Client: My target is the small subunit of nitrite reductase (NADH) from Micrococcaceae, and the site is a patch of strands and neighbouring loops.

The target sequence is: MDSTTSQGTTQGPPAARGKGTRRPSAPDAEGWVDVCAFEDLEVNWGEAAIVAGHEYAVFRTNDDRVFVTDHRDPRSGALVIARGIVGRHGEQHTVASPLYKETYDLTTGQCVAGGEWTLPVYPVRVREGRVQFQPAV

My starting design, an 86-residue minibinder, is: GPYYLLEEAQKLIDKYEGKDEILVHALENLRGATKKFIENGRSEKTYEKIVNLGGWLKIYTEDDPELYKEISKFVDEHLEKVEALR

In silico complex, binder last:
């Protein structure tokens, strides 16, 4: 994702030996983007990822499920969702935005407390230890 | 030992359970990250998560002065002790 002026011989940034995760891939024929190793995700924590200039938030919950949302909080417009607090509301996995404390269901993107905003969420899977998702069309 | 840190976090979790769901989740996430840090090799990534959760707790509580005072004291003491374990 580096936008340097380097040309086709440019390799990605030198990763620490054994990292191997760097930039999200281009989408495959079915629209899946490979974003990171599952083991690199902290439990109940979000990571930001950029795909084609759009920012996403990637979460791992304490039952080892993975969720991908927009990074932009639809209420505030700020790029803050990956820094939100992962939690639960009943059986729903949630993320609470830091600014206005809106809480979104990570499966559906709907506010759990009756707010009117929807946080876009995306299909996600773990395949061969890799987190993959289908970004916005 | 360092498990006192988990007990102190749990006291706050118990105090605010049923009263502030977001605060409780942030404290639970901090406690969990601290437990992992103590038990699983004290990694830099887990340390950074603990620091970020501490900062989040301070910001989250800023508009309630009594809560902010309580949470900031806890966070400052917690982060000091986690730093000493590195």
């Amino acid at each position: 994702m580096d936008s340097t002026t380097s040309q086709g011989t440019t390799q990605g940034p030198p990763a620490a030996r054994g990292k191997g995760t760097r930039r999200p891939s281009a989408p495959d024929a079915e629209g899946w983007v490979d974003v990171c190793a599952f083991e690199d995700l902290e439990v109940n924590w979000g990571e930001a990822a950029i795909v084609a200039g759009h920012e996403y938030a990637v979460f791992r919950t304490n039952d080892d499920r993975v969720f991908v949302t927009d990074h932009r909080d639809p209420r505030s417009g700020a790029l803050v969702i990956a820094r939100g607090i992962v939690g639960r509301h009943g059986e729903q996995h949630t993320v609470a935005s830091p600014l206005y404390k809106e809480t979104y269901d990570l499966t559906t993107g709907q506010c759990v407390a009756g707010g009117e905003w929807t946080l876009p969420v995306y299909p996600v899977r773990v395949r061969e230890g890799r987190v993959q998702f289908q970004p916005a069309v | 030992g360092p498990y006192y840190l988990l007990e102190e976090a749990q006291k706050l979790i118990d105090k605010y359970e049923g009263k502030d769901e977001i605060l409780v989740h942030a404290l639970e996430n901090l406690r969990g990250a601290t437990k992992k840090f103590i038990e699983n090799g004290r990694s830099e990534k887990t340390y950074e998560k603990i620091v970020n959760l501490g900062g989040w707790l301070k910001i989250y509580t800023e508009d309630d002065p009594e809560l902010y005072k309580e949470i900031s004291k806890f966070v400052d003491e917690h982060l000091e002790k986690v730093e000493a374990l590195r």

How do they meet?

Consultant: Every structure and outcome here comes from calculation, not experiment. The binder's second helix lies along the target strand running from Ile85 to His89, and also reaches target Glu42, Asn44 and Ala96. Its third helix covers target Trp45 and Ile85 and extends to the loop residues Pro98 and Lys101.

Client: What happens with isoleucine 22 to histidine plus tyrosine 60 to aspartate?

Consultant: This mutant is predicted to bind far worse than the start. Binder Ile22 originally rests against target Ala96, and binder Tyr60 against target Lys101. The mutant has no reliable pose. Losing nonpolar contact is a plausible cause, but the pair alone cannot show which substitution matters.

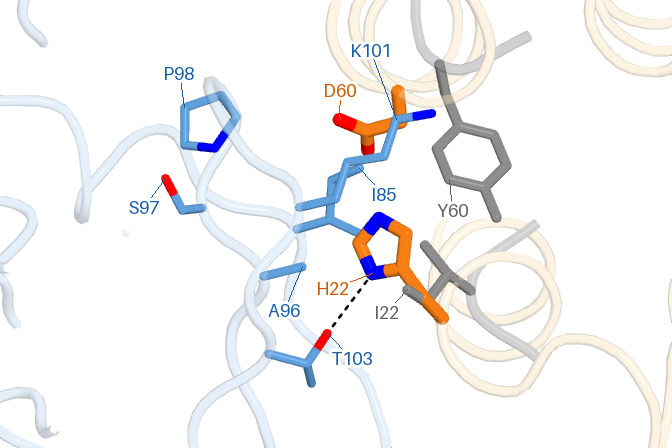
Isoleucine 22 to histidine and tyrosine 60 to aspartate, with old side chains gray, new ones orange, and target residues, including Ala96 and Lys101, blue. Dashes in these pictures mark polar contacts in a single prediction; the text follows the consensus of the predictions, so the two can differ.

Client: And tryptophan 56 to phenylalanine with glutamate 62 to lysine?

Consultant: That ranks better and becomes the running best, so both substitutions carry forward. Binder Phe56 sits against target Ile85 and Pro98, as the tryptophan does, while position 62 makes no lasting contact either way. The smaller ring may fit this nonpolar patch more comfortably, though the charge reversal could also contribute.

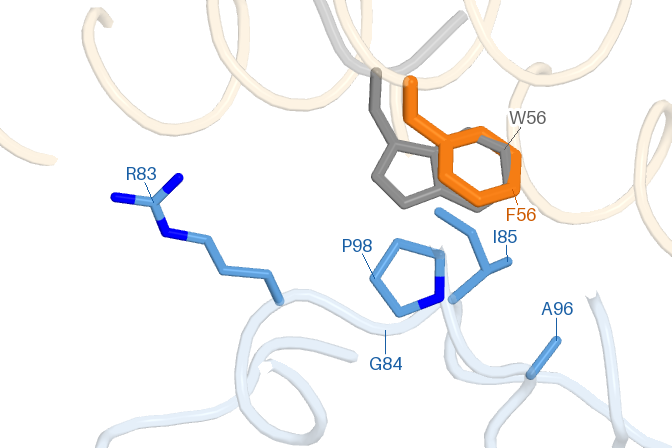
Tryptophan 56 to phenylalanine, beside target Ile85 and Pro98.

Client: What about histidine 25 to phenylalanine with lysine 36 to histidine?

Consultant: The modelled interaction gets far weaker. Binder Phe25 still covers target Gly87 and Arg88 but cannot make histidine's hydrogen bond to the Arg88 backbone. Binder His36 only grazes target Glu42, where lysine forms a salt bridge. Hydrogen bonds from binder Glu21 and Lys45 also disappear, and neither substitution can be singled out.

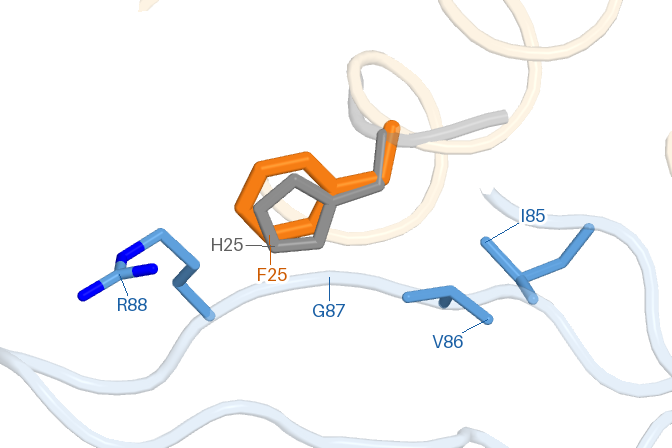
Histidine 25 to phenylalanine, beside target Gly87 and Arg88.

Client: How does alanine 26 to glutamate fare?

Consultant: It is computed to be highly unfavorable. Binder Ala26 sits directly against target Ile85, and with glutamate there is no dependable placement. A long, charged side chain probably finds neither room nor a polar partner there.

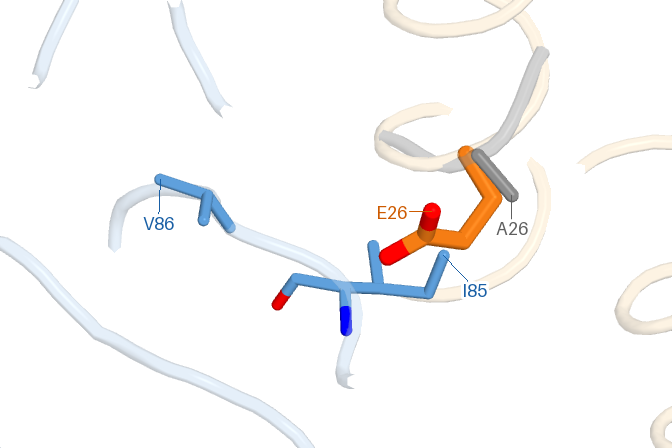
Alanine 26 to glutamate, overlaid on the earlier design's pose near target Ile85 and Val86.

Client: Suppose I combine asparagine 29 to methionine with asparagine 52 to phenylalanine?

Consultant: The pair is predicted to destabilize the complex greatly. Binder Met29 touches target Trp45 and Ile85 but gives up hydrogen bonds to target Asn44 and the Val86 backbone. Binder Phe52 keeps contact with target Trp45 and adds Arg83, while binder Lys45, Thr46 and Lys49 lose hydrogen bonds. The added packing apparently cannot repay those polar losses.

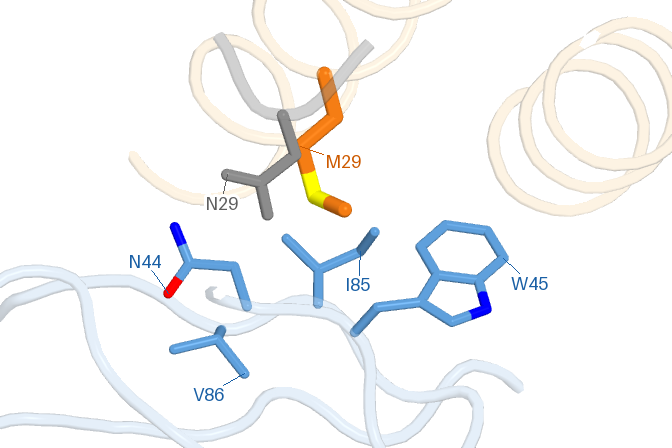
Asparagine 29 to methionine, among target Asn44, Trp45, Ile85 and Val86.

Client: What does histidine 25 to glutamate do?

Consultant: It ranks far worse than the running best and yields no trustworthy pose. Binder His25 can donate a hydrogen bond to the target's Arg88 backbone. Glutamate cannot, and its charge may be poorly tolerated against the strand.

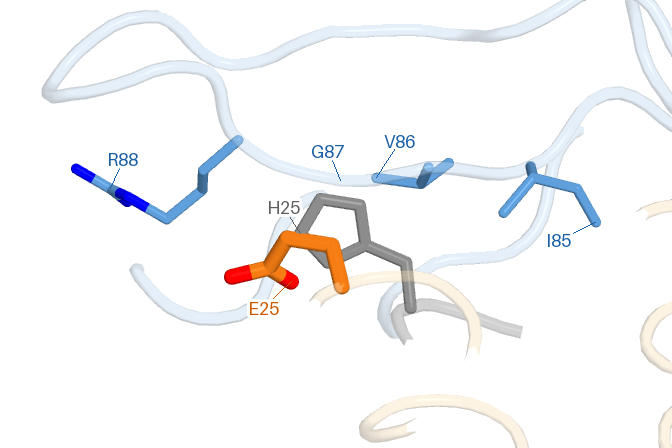
Histidine 25 to glutamate, along target Ile85 to Arg88.

Client: And asparagine 29 to aspartate?

Consultant: This mutant is predicted to bind far worse, and its placement is uncertain. Aspartate has nearly the shape of binder Asn29 but replaces the amide's donor group with a charged oxygen. That suggests the bonds to target Asn44 and the Val86 backbone need more than the same shape.

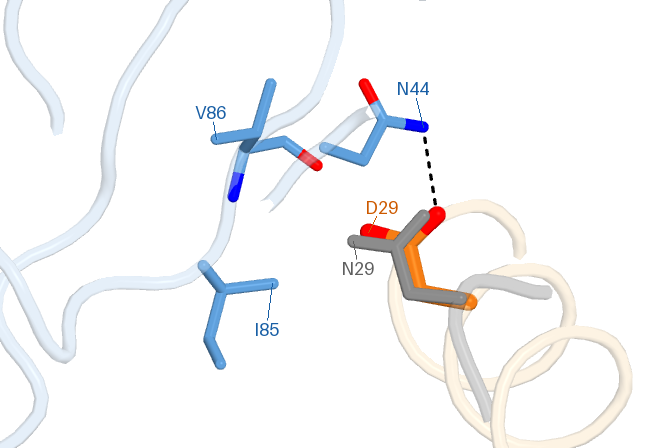
Asparagine 29 to aspartate, near target Asn44 and Val86.

Client: How about histidine 25 to asparagine?

Consultant: The modelled interaction gets weaker. Binder Asn25 retains the hydrogen bond to the target's Arg88 backbone and touches Gly87, but no longer packs against Arg88. Binder Glu21 gains packing with target His89, while binder Lys45 and Thr46 lose hydrogen bonds. Histidine seems useful for offering both a polar group and a ring.

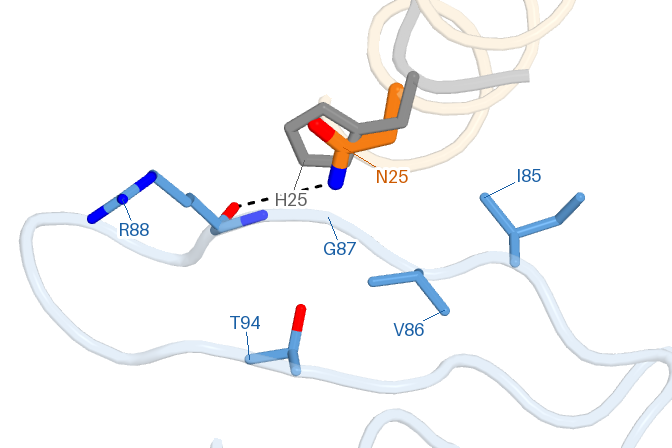
Histidine 25 to asparagine, beside target Gly87 and Arg88.

Client: What about tyrosine 60 to aspartate by itself?

Consultant: It is computed to be strongly unfavorable, so this substitution does harm without any change at binder position 22. No reliable pose emerges. Although target Lys101 is positive, a short acid apparently cannot replace the tyrosine ring lying against it.

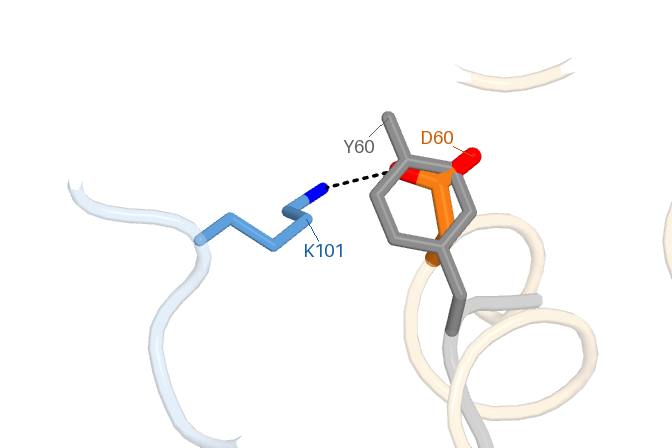
Tyrosine 60 to aspartate, next to target Lys101.

Client: And asparagine 29 to valine?

Consultant: That ranks far worse, again without a dependable pose. Valine's side chain cannot reproduce the hydrogen bonds from binder Asn29 to target Asn44 and Val86. Together with the aspartate and methionine mutants, this points to a preference for a neutral amide.

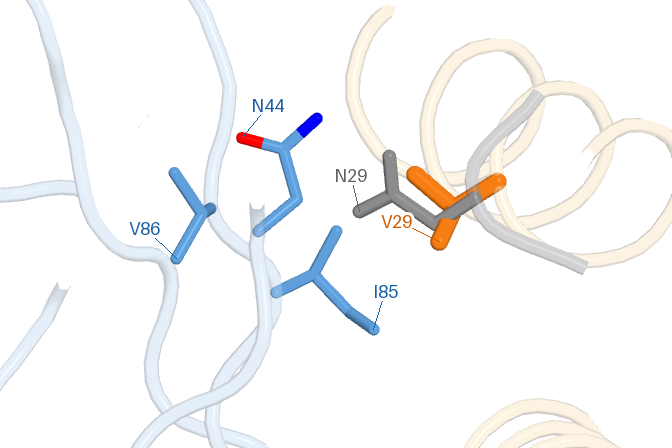
Asparagine 29 to valine, near target Asn44, Ile85 and Val86.

Client: What comes of histidine 25 to serine with phenylalanine 56 to tyrosine?

Consultant: The mutant is predicted to bind worse. Binder Ser25 only skims target Ile85 through Arg88 and lacks the backbone hydrogen bond, whereas binder Tyr56 keeps the contacts with target Ile85 and Pro98. Binder Thr46 also loses its bond to target Glu42. Serine's short reach is the likelier cause, but the effects are not separated.

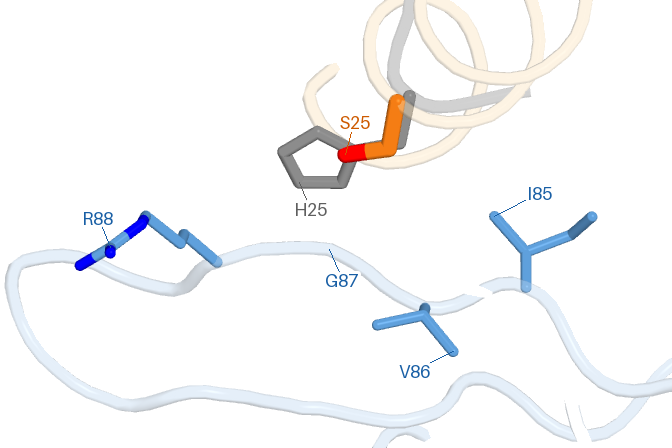
Histidine 25 to serine, along target Ile85 to Arg88.

Client: How does glutamate 21 to phenylalanine compare?

Consultant: It is predicted to destabilize the complex severely. Binder Glu21 hydrogen-bonds to target His89, whereas phenylalanine merely brushes target Arg88 and His89. The bulky ring seems to remove a polar contact without finding a surface to settle on.

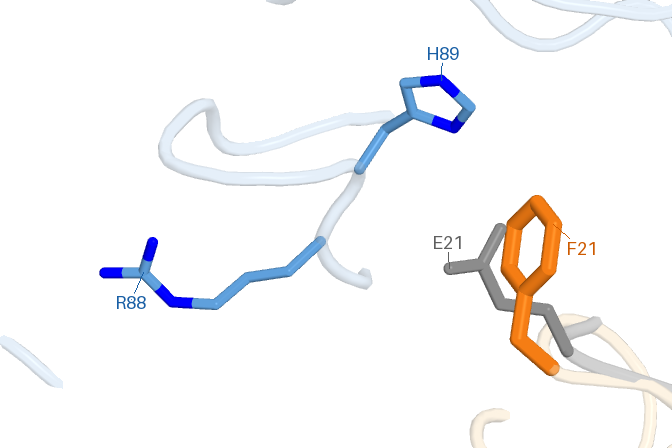
Glutamate 21 to phenylalanine, near target Arg88 and His89.

Client: And asparagine 52 to aspartate?

Consultant: It ranks about the same, so the running best keeps asparagine. Both side chains lie against target Trp45, suggesting that this contact tolerates a negative charge.

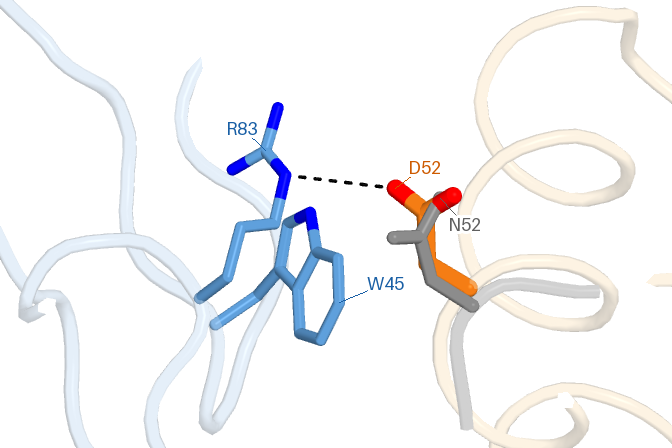
Asparagine 52 to aspartate, beside target Trp45 and Arg83.

Client: What happens with tyrosine 60 to methionine?

Consultant: The modelled interaction gets much weaker. Binder Met60 preserves both the packing against target Lys101 and the hydrogen bond from its own backbone. Only the bond from binder Thr46 to target Glu42 goes, so the contacts do not readily explain so large a drop.

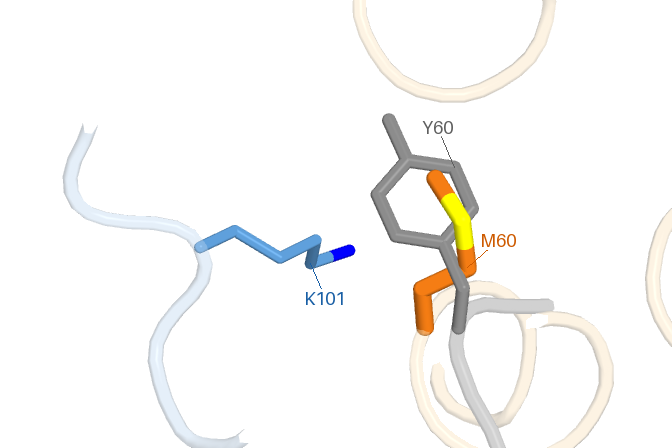
Tyrosine 60 to methionine, next to target Lys101.

Client: What about glutamate 21 to asparagine with lysine 49 to leucine?

Consultant: The combination is computed to be unfavorable. Binder Asn21 loses hold of target His89. Binder Leu49 still meets target Trp45 but lacks lysine's salt bridge to Glu42 and hydrogen bond to the Val43 backbone. Binder His25 also loses its backbone partner on target Arg88. Any of these losses could contribute.

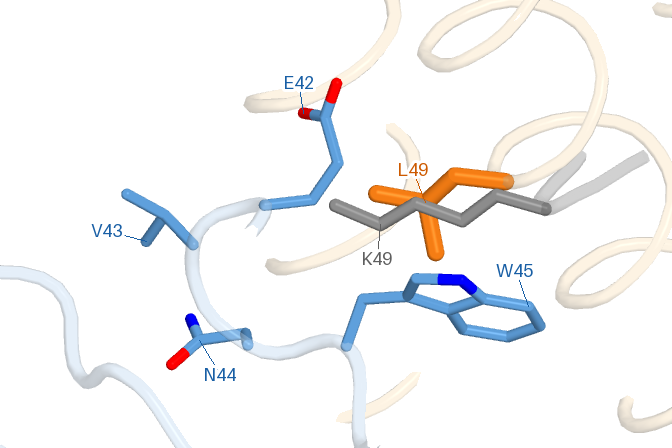
Lysine 49 to leucine, near target Glu42, Val43 and Trp45.

Client: And tyrosine 60 to glutamine?

Consultant: It ranks far worse. As with methionine, the contacts to target Lys101 persist and binder Thr46 loses its bond to target Glu42. Since aspartate, methionine and glutamine all fare poorly, I infer that tyrosine's broad, rigid ring matters, though the contacts do not establish why.

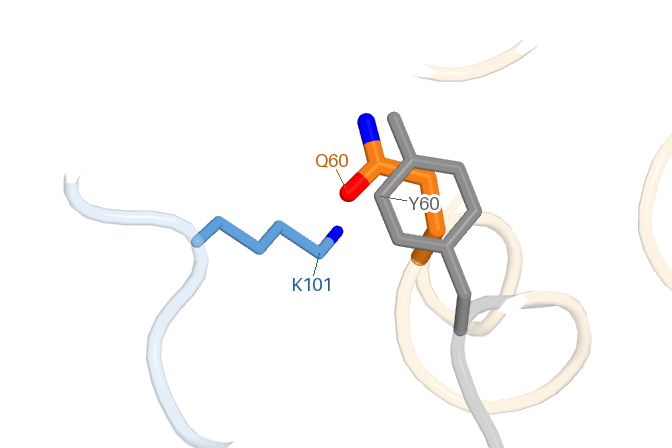
Tyrosine 60 to glutamine, next to target Lys101.

Client: How does asparagine 52 to tyrosine fare?

Consultant: It is predicted to stabilize the complex and joins the running best. Binder Tyr52 keeps contact with target Trp45, reaches across to Arg83 and hydrogen-bonds to that residue's backbone. A longer aromatic side chain with a hydroxyl plausibly suits this span, even though binder Leu53 loses contact with target Trp45.

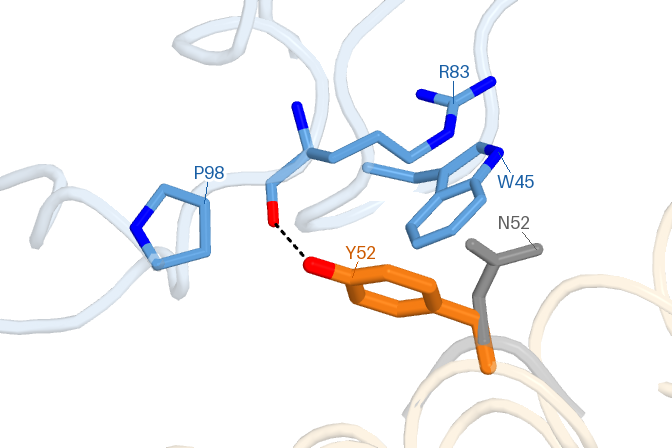
Asparagine 52 to tyrosine, among target Trp45, Arg83 and Pro98.

Client: What does lysine 49 to arginine do?

Consultant: Predicted binding is essentially unchanged, so lysine stays. In the running best, binder Lys49 hydrogen-bonds to the target's Val43 backbone, and arginine exchanges that for a salt bridge to target Glu42. Both lie against target Trp45, so the trade looks even.

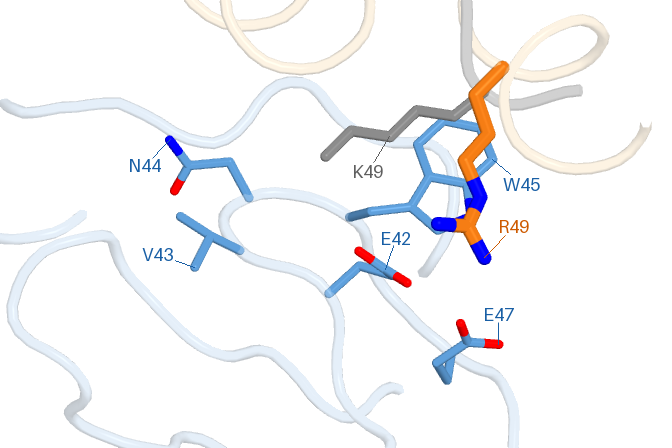
Lysine 49 to arginine, near target Glu42, Val43 and Trp45.

Client: And alanine 33 to phenylalanine?

Consultant: This mutant is predicted to bind better and becomes the running best. Binder Ala33 makes no lasting contact, whereas phenylalanine reaches target Glu42 and Trp45. Binder Asn29 loses its bond to target Asn44, and binder Lys45 its links to target Asp40 and Glu47, but the newly covered surface apparently outweighs that.

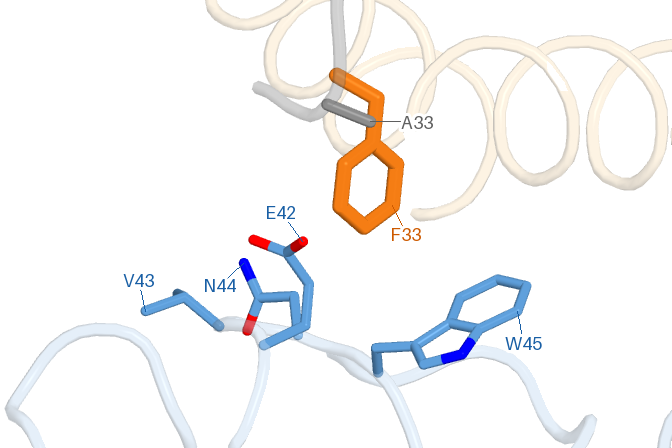
Alanine 33 to phenylalanine, beside target Glu42 and Trp45.

Client: Which design is best overall?

Consultant: That one, which ranks far better than the start. It carries tryptophan 56 to phenylalanine, glutamate 62 to lysine, asparagine 52 to tyrosine and alanine 33 to phenylalanine, and its interface is predicted with confidence.

Its sequence is: GPYYLLEEAQKLIDKYEGKDEILVHALENLRGFTKKFIENGRSEKTYEKIVYLGGFLKIYTKDDPELYKEISKFVDEHLEKVEALR

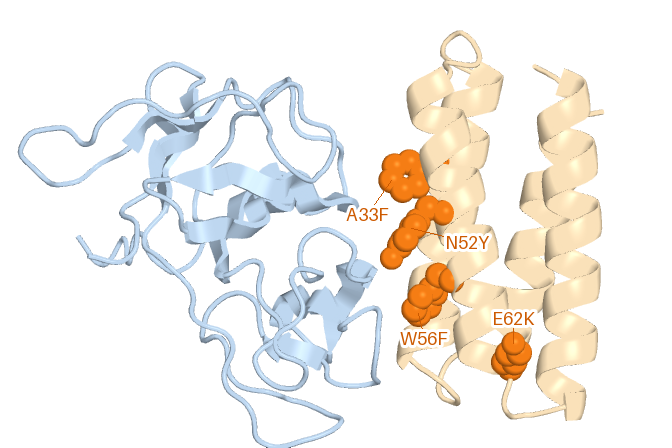
The whole final complex, with the target pale blue, the binder pale orange and side chains that differ from the start as orange spheres.

Client: So what does this target want from a binder?

Consultant: Along the target strand, the predictions favor specific polar partners: binder Glu21 for target His89, binder His25 for the Arg88 backbone, and binder Asn29 for the Val86 backbone. Between them, they favor keeping binder Ala26 small against target Ile85.

Around that strand they favor aromatic rings, with binder Phe33 and Tyr52 on target Trp45 and binder Tyr60 on target Lys101. Binder Phe56 covers target Ile85 and Pro98, although its benefit is seen only together with binder Lys62. Near target Glu42, the best design keeps long, positive side chains at binder positions 36 and 49, and arginine serves about as well as lysine at 49.

The predictions argue against acids at binder positions 25, 26, 29 and 60, against flexible replacements for the ring at 60, and against trading the strand's hydrogen bonds for nonpolar bulk. Added bulk is favored where it reaches more target surface while the bonds to that strand's backbone stay intact.